# Editing a minibinder against a bacterial four-helix bundle

The target is a bacterial four-helix bundle protein, or possibly one domain of it. The binder is a 63-residue minibinder with two helices.

Target sequence: MKDFRDLKVWQKAVEFFETVVLDLEQFPKTEVVRIISGQVLRSASSISANIAEGYGRHKGAEYIHYLHIARGSTNESIDRYEKLKRLGYIDKKTFIDREGSLEEIRAMLTRMINRISE

Starting binder: MSSSERRRRMRRRLLRKIDRIFEEIFEAAAGGDDDGGPEAVEELLEEMDPLIEELLDFFFSES

A model of the two together, with the target as the first chain:
Amino acid sequence: MKDFRDLKVWQKAVEFFETVVLDLEQFPKTEVVRIISGQVLRSASSISANIAEGYGRHKGAEYIHYLHIARGSTNESIDRYEKLKRLGYIDKKTFIDREGSLEEIRAMLTRMINRISE
Amino acid sequence: MSSSERRRRMRRRLLRKIDRIFEEIFEAAAGGDDDGGPEAVEELLEEMDPLIEELLDFFFSES
């Protein structure tokens, strides 16, 4: 039986969390950025945690519930990176890359939800 | 040891701690019984909070 760690969406969520940690090295060292960074680290952790929890349930409705939470956390992460860009703390190229990664995760979660709902 | 070497060493150490905590969270989710609901996920994420604070302290409190 396959482990949730074999799920590509889970792997990408963990990779996104690690990418946030690397971005911290380049962020301005202000209290506003510290607060936003904490928020995005938490929402990024929530993506992978909810994917793993839903996988362990194996019941369609419960699995879908956790996937919806993970997708919400994905949107929250996009919101936080948008704020960093608008405040001038990351450049447009970095934002496009991070948003692209999150959009891929969101598309994968949406596809999974749709398949389970069949 | 230079400032940049110290930062790289600390970062690697923190990433290893994070990987271990993620493994523990996901092992609990994979092996859990019916008691693993949303509260269990919230508790696991709370275990991440100290590591998140260590990361923030490392990058934002050092001058």
């Amino acid at each position: 039986m396959k482990d949730f760690r074999d799920l590509k969406v889970w792997q990408k969520a963990v990779e996104f969390f690690e990418t946030v940690v690397l971005d911290l090295e380049q962020f301005p060292k202000t209290e506003v950025v510290r607060i936003i960074s904490g928020q995005v680290l938490r929402s990024a952790s929530s993506i992978s945690a909810n994917i793993a929890e839903g996988y362990g349930r194996h019941k369609g409705a419960e699995y879908i519930h956790y996937l919806h939470i993970a997708r919400g956390s994905t949107n929250e992460s996009i919101d936080r990176y948008e704020k960093l860009k608008r405040l001038g703390y990351i450049d447009k190229k970095t934002f496009i890359d991070r948003e692209g990664s999150l959009e891929e995760i969101r598309a994968m979660l949406t596809r999974m939800i749709n398949r389970i709902s069949e | 040891m230079s400032s940049s070497e110290r930062r790289r060493r600390m970062r690697r150490r923190l990433l290893r701690k994070i990987d271990r905590i993620f493994e523990e969270i996901f092992e609990a989710a994979a092996g859990g019984d019916d008691d693993g609901g949303p509260e269990a996920v919230e508790e696991l994420l709370e275990e991440m909070d100290p590591l998140i604070e260590e990361l923030l302290d490392f990058f934002f409190s050092e001058s």

The site is mostly helical. It includes nonpolar target residues such as Trp10, Phe17, Val21 and Leu41, small ones such as Ser37, Gly38 and Ala49, and charged ones such as Glu25, Arg34, Arg42 and Glu53.

All structures and binding effects here are model predictions, not experimental findings. Each candidate is made from, and compared with, the working design, the best so far.

## Leu55Ile

Our model suggests that Leu55Ile greatly enhances recognition of the target. The binder's leucine packs against target Val21, while isoleucine also reaches target Phe17 and Leu41. Both side chains are nonpolar and equal in size, so the gain probably comes from shape: branching nearer the backbone appears to suit this hydrophobic patch. The edit is carried forward.

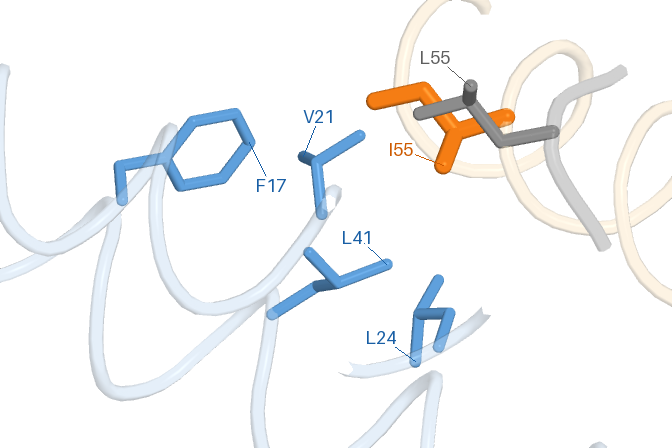
Leu55Ile beside target Phe17, Val21, Leu24 and Leu41, with the old side chain gray, the new one orange and target residues blue. The close-ups each come from a single predicted structure, whose polar contacts are dashed; the text follows the consensus of the predictions, so the two can differ.

## Arg11Asp + Phe22Glu + Phe59His + Phe60Tyr

With these edits in place, the target is predicted to be engaged far worse, and no reliable pose emerges. Binder Arg11 had formed a salt bridge with target Glu25, which aspartate would repel. All three phenylalanines had covered largely nonpolar surface, and each replacement is more polar. Any of these edits could be responsible.

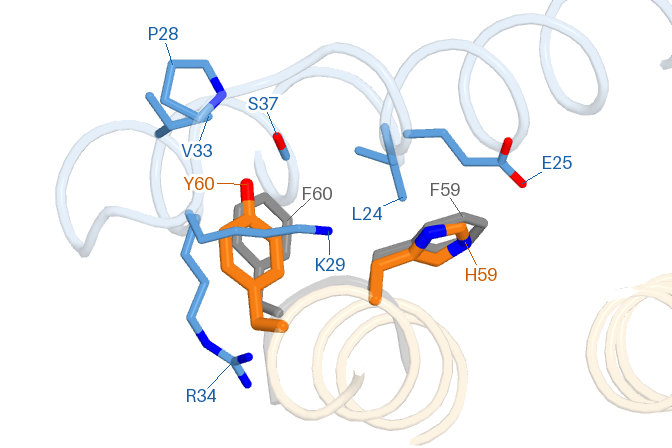
Phe60Tyr and Phe59His near target Leu24, Glu25, Lys29, Val33 and Arg34.

## Ala29Ser

For the Ala29Ser variant, we'd expect much weaker binding. The binder's alanine rests on target Ala52, whereas serine only grazes target Glu53, and nearby binder Phe26 loses target Leu7 and Trp10. A hydroxyl may be hard to accommodate where the helices approach closely.

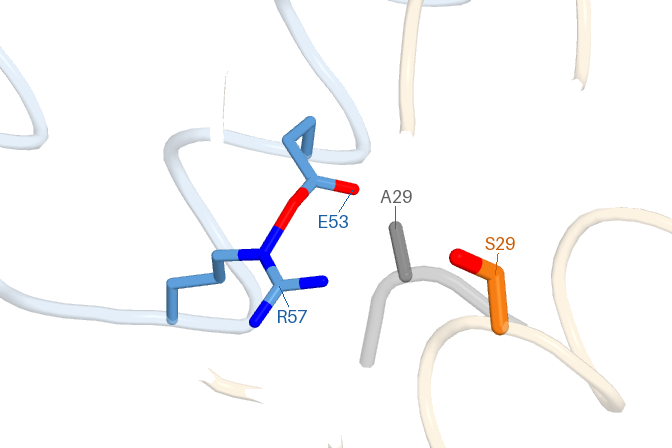
Ala29Ser near target Glu53 and Arg57, with the old binder laid onto the new pose.

## Leu15Ile + Phe22Tyr + Phe59Arg + Phe60Leu

If these edits are made, binding is predicted to be far poorer, with no dependable pose. Binder Phe22 had nestled among target Trp10, Val14, Phe17, Ser45 and Ser48, where an added hydroxyl may not fit. Arginine also brings charge to a position that lay against target Val21 and Leu24. The individual effects cannot be separated.

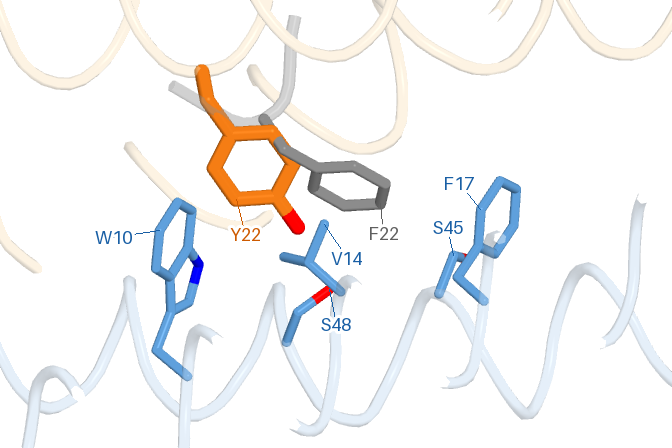
Phe22Tyr among target Trp10, Val14, Phe17, Ser45 and Ser48, with the variant laid onto the earlier pose.

## Leu56Gln

Our model suggests that Leu56Gln severely hinders recognition. The binder's leucine lies across target Arg34, Ser37, Gly38 and Leu41. Glutamine hydrogen-bonds to target Ser37 and the Arg34 backbone, but leaves Gly38 and Leu41, and the pose shifts. New hydrogen bonds apparently do not repay the lost nonpolar packing, since polar groups must shed water to form them.

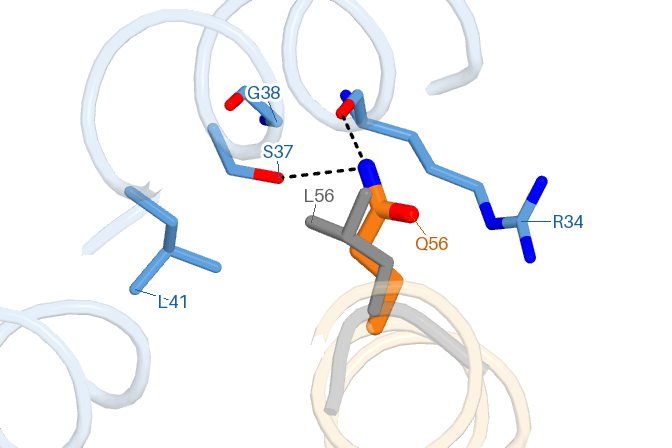
Leu56Gln against target Arg34, Ser37, Gly38 and Leu41.

## Phe26Leu

With Phe26Leu in place, the target is predicted to be engaged about as well as before. Leucine keeps the contacts with target Leu7 and Trp10 and gives up Tyr55, so an aromatic ring seems dispensable here. The working design retains phenylalanine.

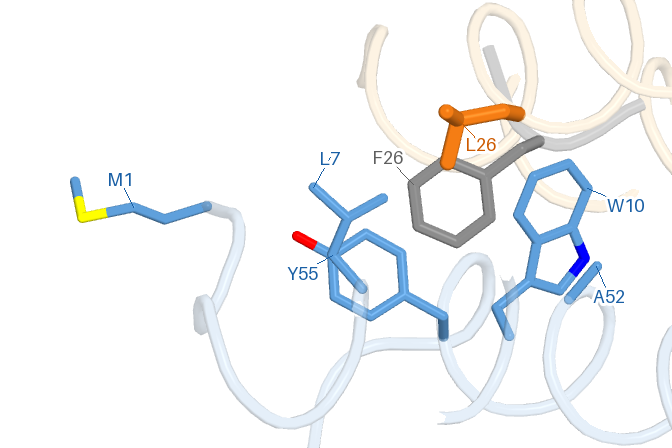
Phe26Leu near target Leu7, Trp10, Ala52 and Tyr55.

## Phe26Leu + Ala29Ser + Ile52Leu

For this variant, we'd expect far weaker binding, and the model finds no convincing pose. Ala29Ser is the leading suspect, being harmful alone while Phe26Leu was tolerated. Ile52Leu may contribute by reshaping a side chain that packed on target Leu41 and Arg42.

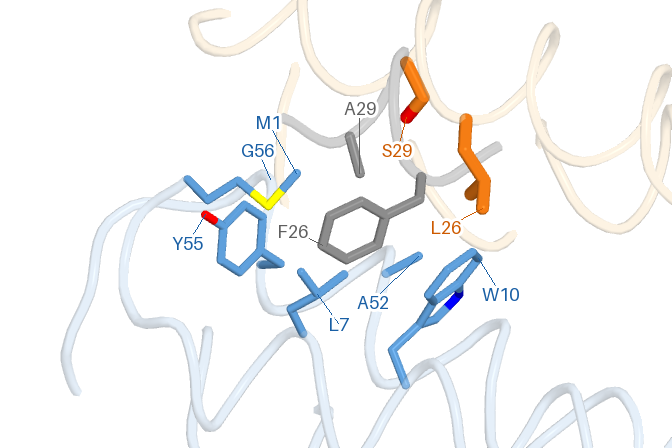
Phe26Leu and Ala29Ser near target Leu7, Trp10, Ala52, Tyr55 and Gly56, with the variant laid onto the earlier pose.

## Asp19Lys + Phe22Leu + Phe59Leu

If these edits are made, binding is likely to be poorer. Lysine removes a like-charge pairing with target Glu18, and binder Leu59 trades target Val21 for a backbone hydrogen bond to target Lys29. Binder Leu22, however, merely brushes target Trp10, Val14 and Ser48, where phenylalanine packed well. That underfilled space is a plausible cause, though it is not tested alone.

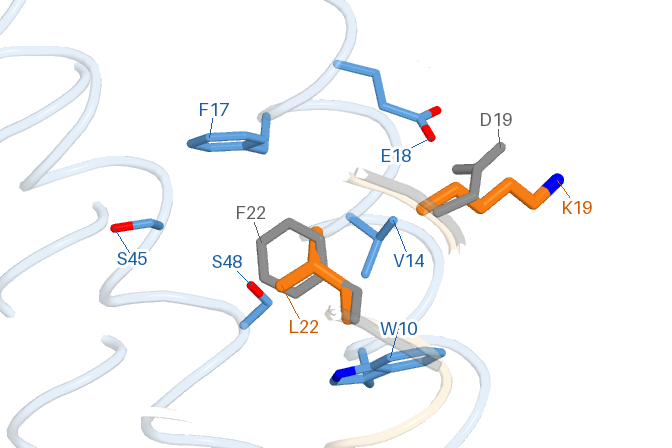
Phe22Leu and Asp19Lys near target Trp10, Val14, Phe17, Glu18 and Ser48.

## Asp49Glu + Glu53Asp + Phe60Met

Our model suggests that this combination hinders recognition. Binder Glu49 preserves the salt bridge to target Arg42, but the shorter Asp53 hardly reaches target Arg34 and Arg42, both bridged by glutamate. Binder Met60 keeps target Lys29 and Val33 while losing Arg34 and Ser37. Either loss could matter.

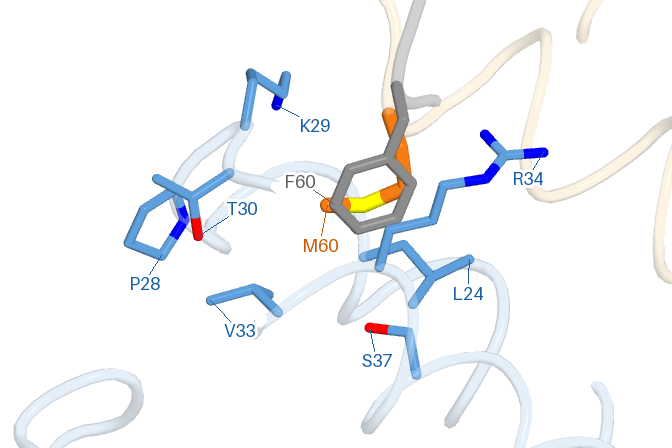
Phe60Met near target Lys29, Val33, Arg34 and Ser37.

## Glu53Asp

With Glu53Asp alone in place, the target is predicted to be engaged worse. The binder's aspartate keeps the salt bridge to target Arg42 but loses the one to Arg34. The charge is unchanged, so glutamate's extra methylene probably supplies the reach to serve both arginines.

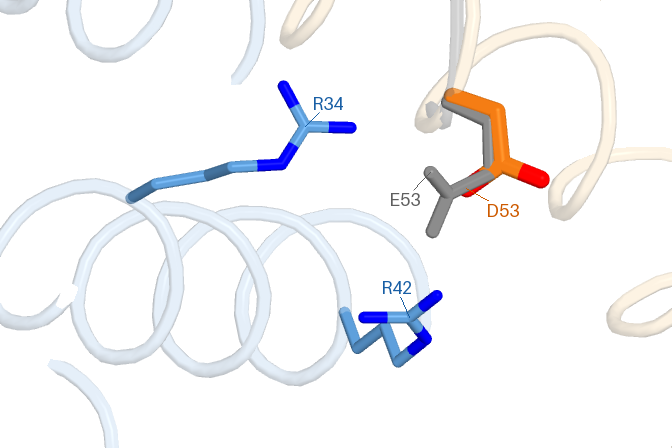
Glu53Asp beside target Arg34 and Arg42.

## Phe60Ser

For the Phe60Ser variant, we'd expect far weaker binding, and no credible pose remains. The binder's ring had covered target Lys29, Val33, Arg34 and Ser37. Lysine and arginine offer hydrocarbon stems to pack against, and serine is presumably too small and polar to use them.

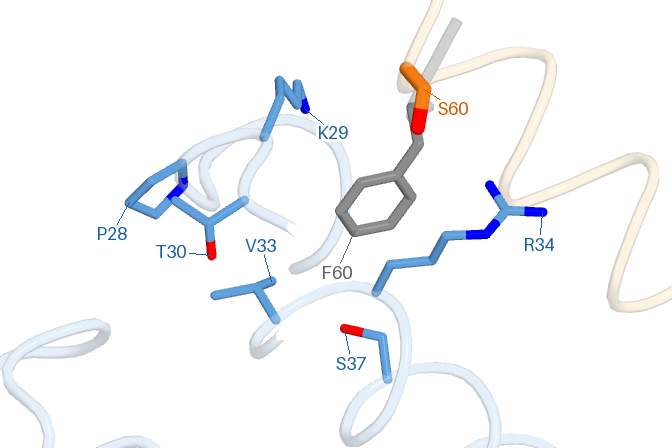
Phe60Ser near target Lys29, Val33, Arg34 and Ser37.

## Leu15Phe

If Leu15Phe is made, predicted binding is comparable. Phenylalanine packs on target Val21 and Leu22, which leucine only skimmed, while binder Phe26 loses target Tyr55. Added contact in one place need not improve the whole interface, and leucine stays.

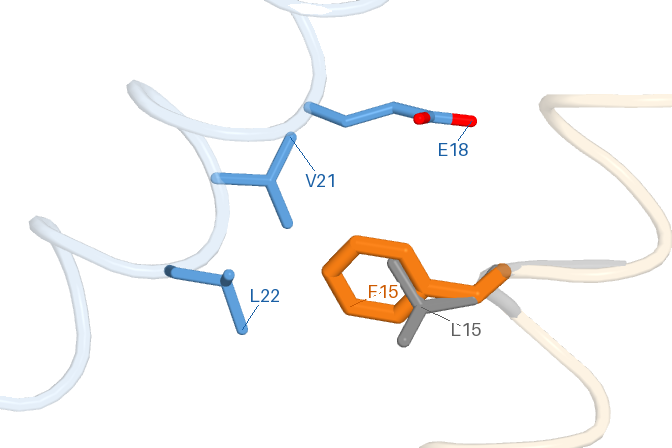
Leu15Phe beside target Glu18, Val21 and Leu22.

## Leu45Lys + Asp49Glu + Phe59Leu

Our model suggests that these edits enhance recognition. Binder Leu45 had packed on target Ala49 and Glu53; lysine forms a salt bridge with that glutamate, arguably a better chemical match. Binder Glu49 still pairs with target Arg42. Binder Leu59 leaves target Val21, keeps Leu24 and Glu25, and gains a backbone hydrogen bond to target Lys29.

The pose also shifts, so no single edit earns the credit. All three are carried forward, although two appeared earlier in less favorable combinations.

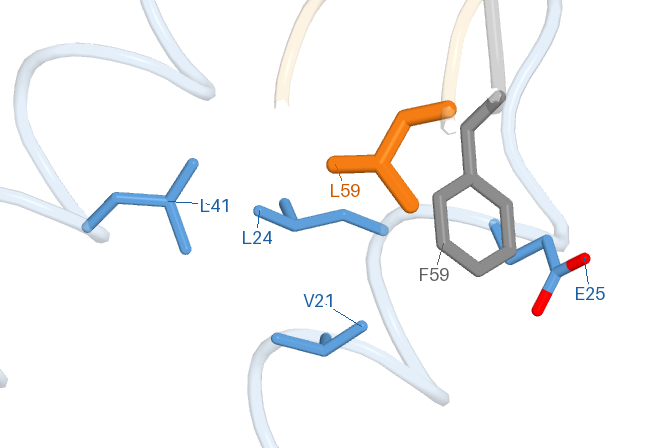
Phe59Leu near target Val21, Leu24, Glu25 and Leu41.

## Leu15Ala + Ala29Gln + Phe60Trp

With these edits in place, the target is predicted to be engaged far worse. Binder Ala15 loses target Phe17, and Gln29 finds no stable partner where alanine sat against target Glu53 and Gly56. Binder Trp60 keeps phenylalanine's contacts and adds hydrogen bonds to the backbone of target Lys29 and Thr30. The pose moves, and the losses on the binder's first helix may outweigh those bonds.

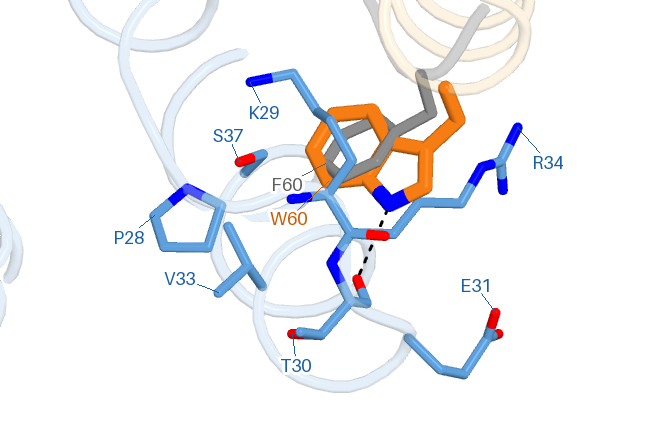
Phe60Trp near target Lys29, Thr30, Val33, Arg34 and Ser37.

## Lys45Arg

For the Lys45Arg variant, we'd expect binding on par with the working design's. Arginine retains the salt bridge to target Glu53, adding packing on target Ala49 and a hydrogen bond to Asn50. The shared positive charge seems to matter more than these extras, and lysine remains.

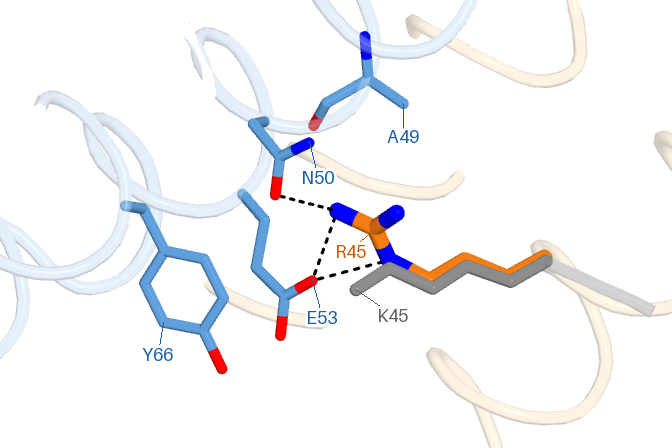
Lys45Arg near target Ala49, Asn50, Glu53 and Tyr66.

## Asp19Lys + Glu24Ala + Pro38Arg + Glu62Asp

If these edits are made, binding is likely to be better. Binder Asp19 had sat unfavorably close to target Glu18; lysine instead packs on target Trp10 and Val14. Binder Pro38 had only grazed target Arg57, whereas arginine packs against it, despite their like charges, and forms a salt bridge with target Glu62.

Binder Ala24 makes no lasting target contact, and Asp62 just brushes target Lys29. The contacts point toward binder positions 19 and 38, but neither is isolated. All four edits join the working design.

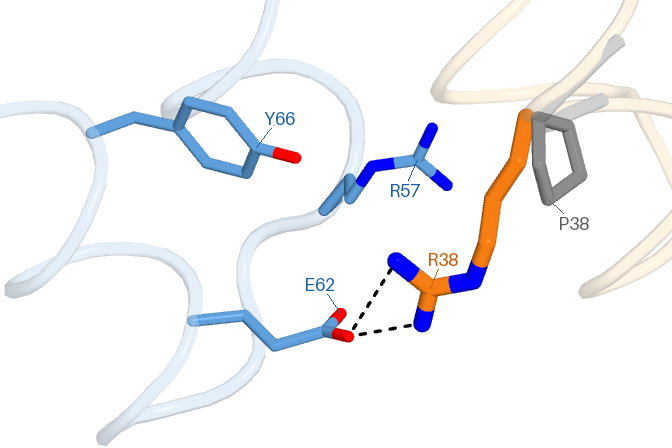
Pro38Arg near target Arg57, Glu62 and Tyr66.

## Phe26Leu on the updated design

Our model suggests that Phe26Leu again leaves recognition essentially unchanged. Leucine keeps target Ala52 and Tyr55, exchanging Phe4 and Gly56 for Leu7 and Trp10. This broad patch seems to accept either hydrophobic shape, and phenylalanine is kept.

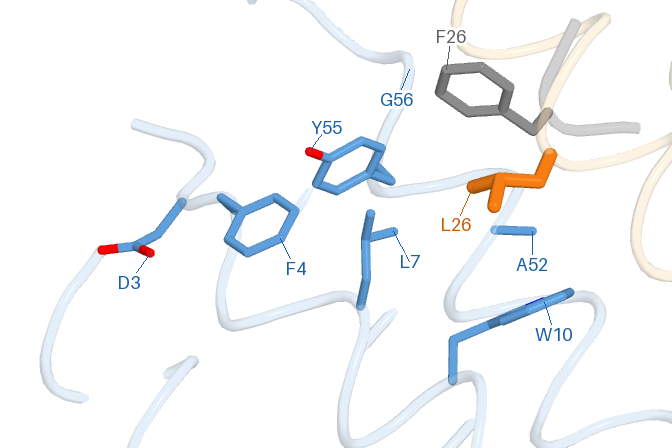
Phe26Leu among target Phe4, Leu7, Trp10, Ala52, Tyr55 and Gly56.

## Glu23Ala + Ile25Met + Ile52Leu + Phe60Met

With these edits in place, the target is predicted to be engaged about equally well. Binder Ala23 loses target Arg5, Met25 keeps only target Ala49, and Met60 loses target Ser37. Binder Leu52 moves from target Leu41 and Arg42 to Phe17 and Ser45, while binder Lys19 gains a salt bridge to target Glu18. Gains and losses may cancel, and none of the edits is adopted.

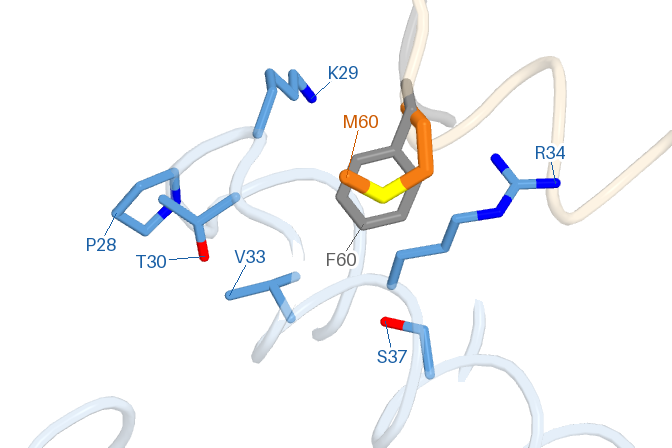
Phe60Met beside target Lys29, Val33, Arg34 and Ser37.

## Ile25Met

For the Ile25Met variant, we'd expect weaker binding. Methionine keeps target Ala49 and Ala52 but loses target Glu53, and several other contacts along the binder's first helix rearrange. Compact isoleucine may seat better on this shallow surface. The same edit was tolerated in the preceding candidate, so its cost apparently depends on context. Isoleucine stays.

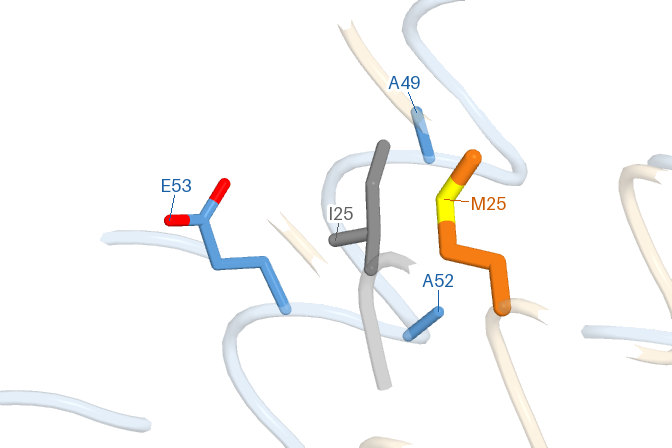
Ile25Met against target Ala49, Ala52 and Glu53.

## The resulting design

The best design overall carries Asp19Lys + Glu24Ala + Pro38Arg + Leu45Lys + Asp49Glu + Leu55Ile + Phe59Leu + Glu62Asp. It is predicted to bind far better than the starting binder, through a confidently modelled interface.

Final binder: MSSSERRRRMRRRLLRKIKRIFEAIFEAAAGGDDDGGREAVEELKEEMEPLIEEILDFLFSDS

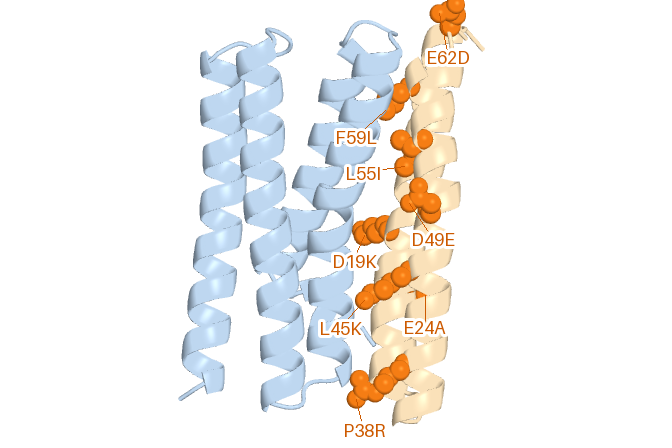
The whole final complex, with the target pale blue, the binder pale orange and side chains that differ from the start as orange spheres.

## What this target wants from a binder

The predictions favor a well-fitted nonpolar core. On the binder's second helix, that means Ile55 against target Phe17 and Leu41, Leu56 over target Gly38, and a large hydrophobic residue at 60 against target Val33. On the first helix, they favor compact Ile25, small Ala29, and phenylalanine or leucine at 26. Binder Phe22, beside target Trp10 and Val14, also looks worth keeping, although it was changed only in combinations.

Around the core, the predictions favor complementary charges with enough reach: binder Glu53 between target Arg34 and Arg42, an acid at 49 for target Arg42, and lysine or arginine at 45 for target Glu53. Binder Lys19 and Arg38 belong to a favorable combination, and binder Arg11 pairs with target Glu25.

The edits to avoid, by these predictions, put polar side chains in place of close nonpolar packing, as at binder positions 29, 56 and 60, or shorten binder Glu53. Extra hydrogen bonds are not predicted to make up for a poorer fit.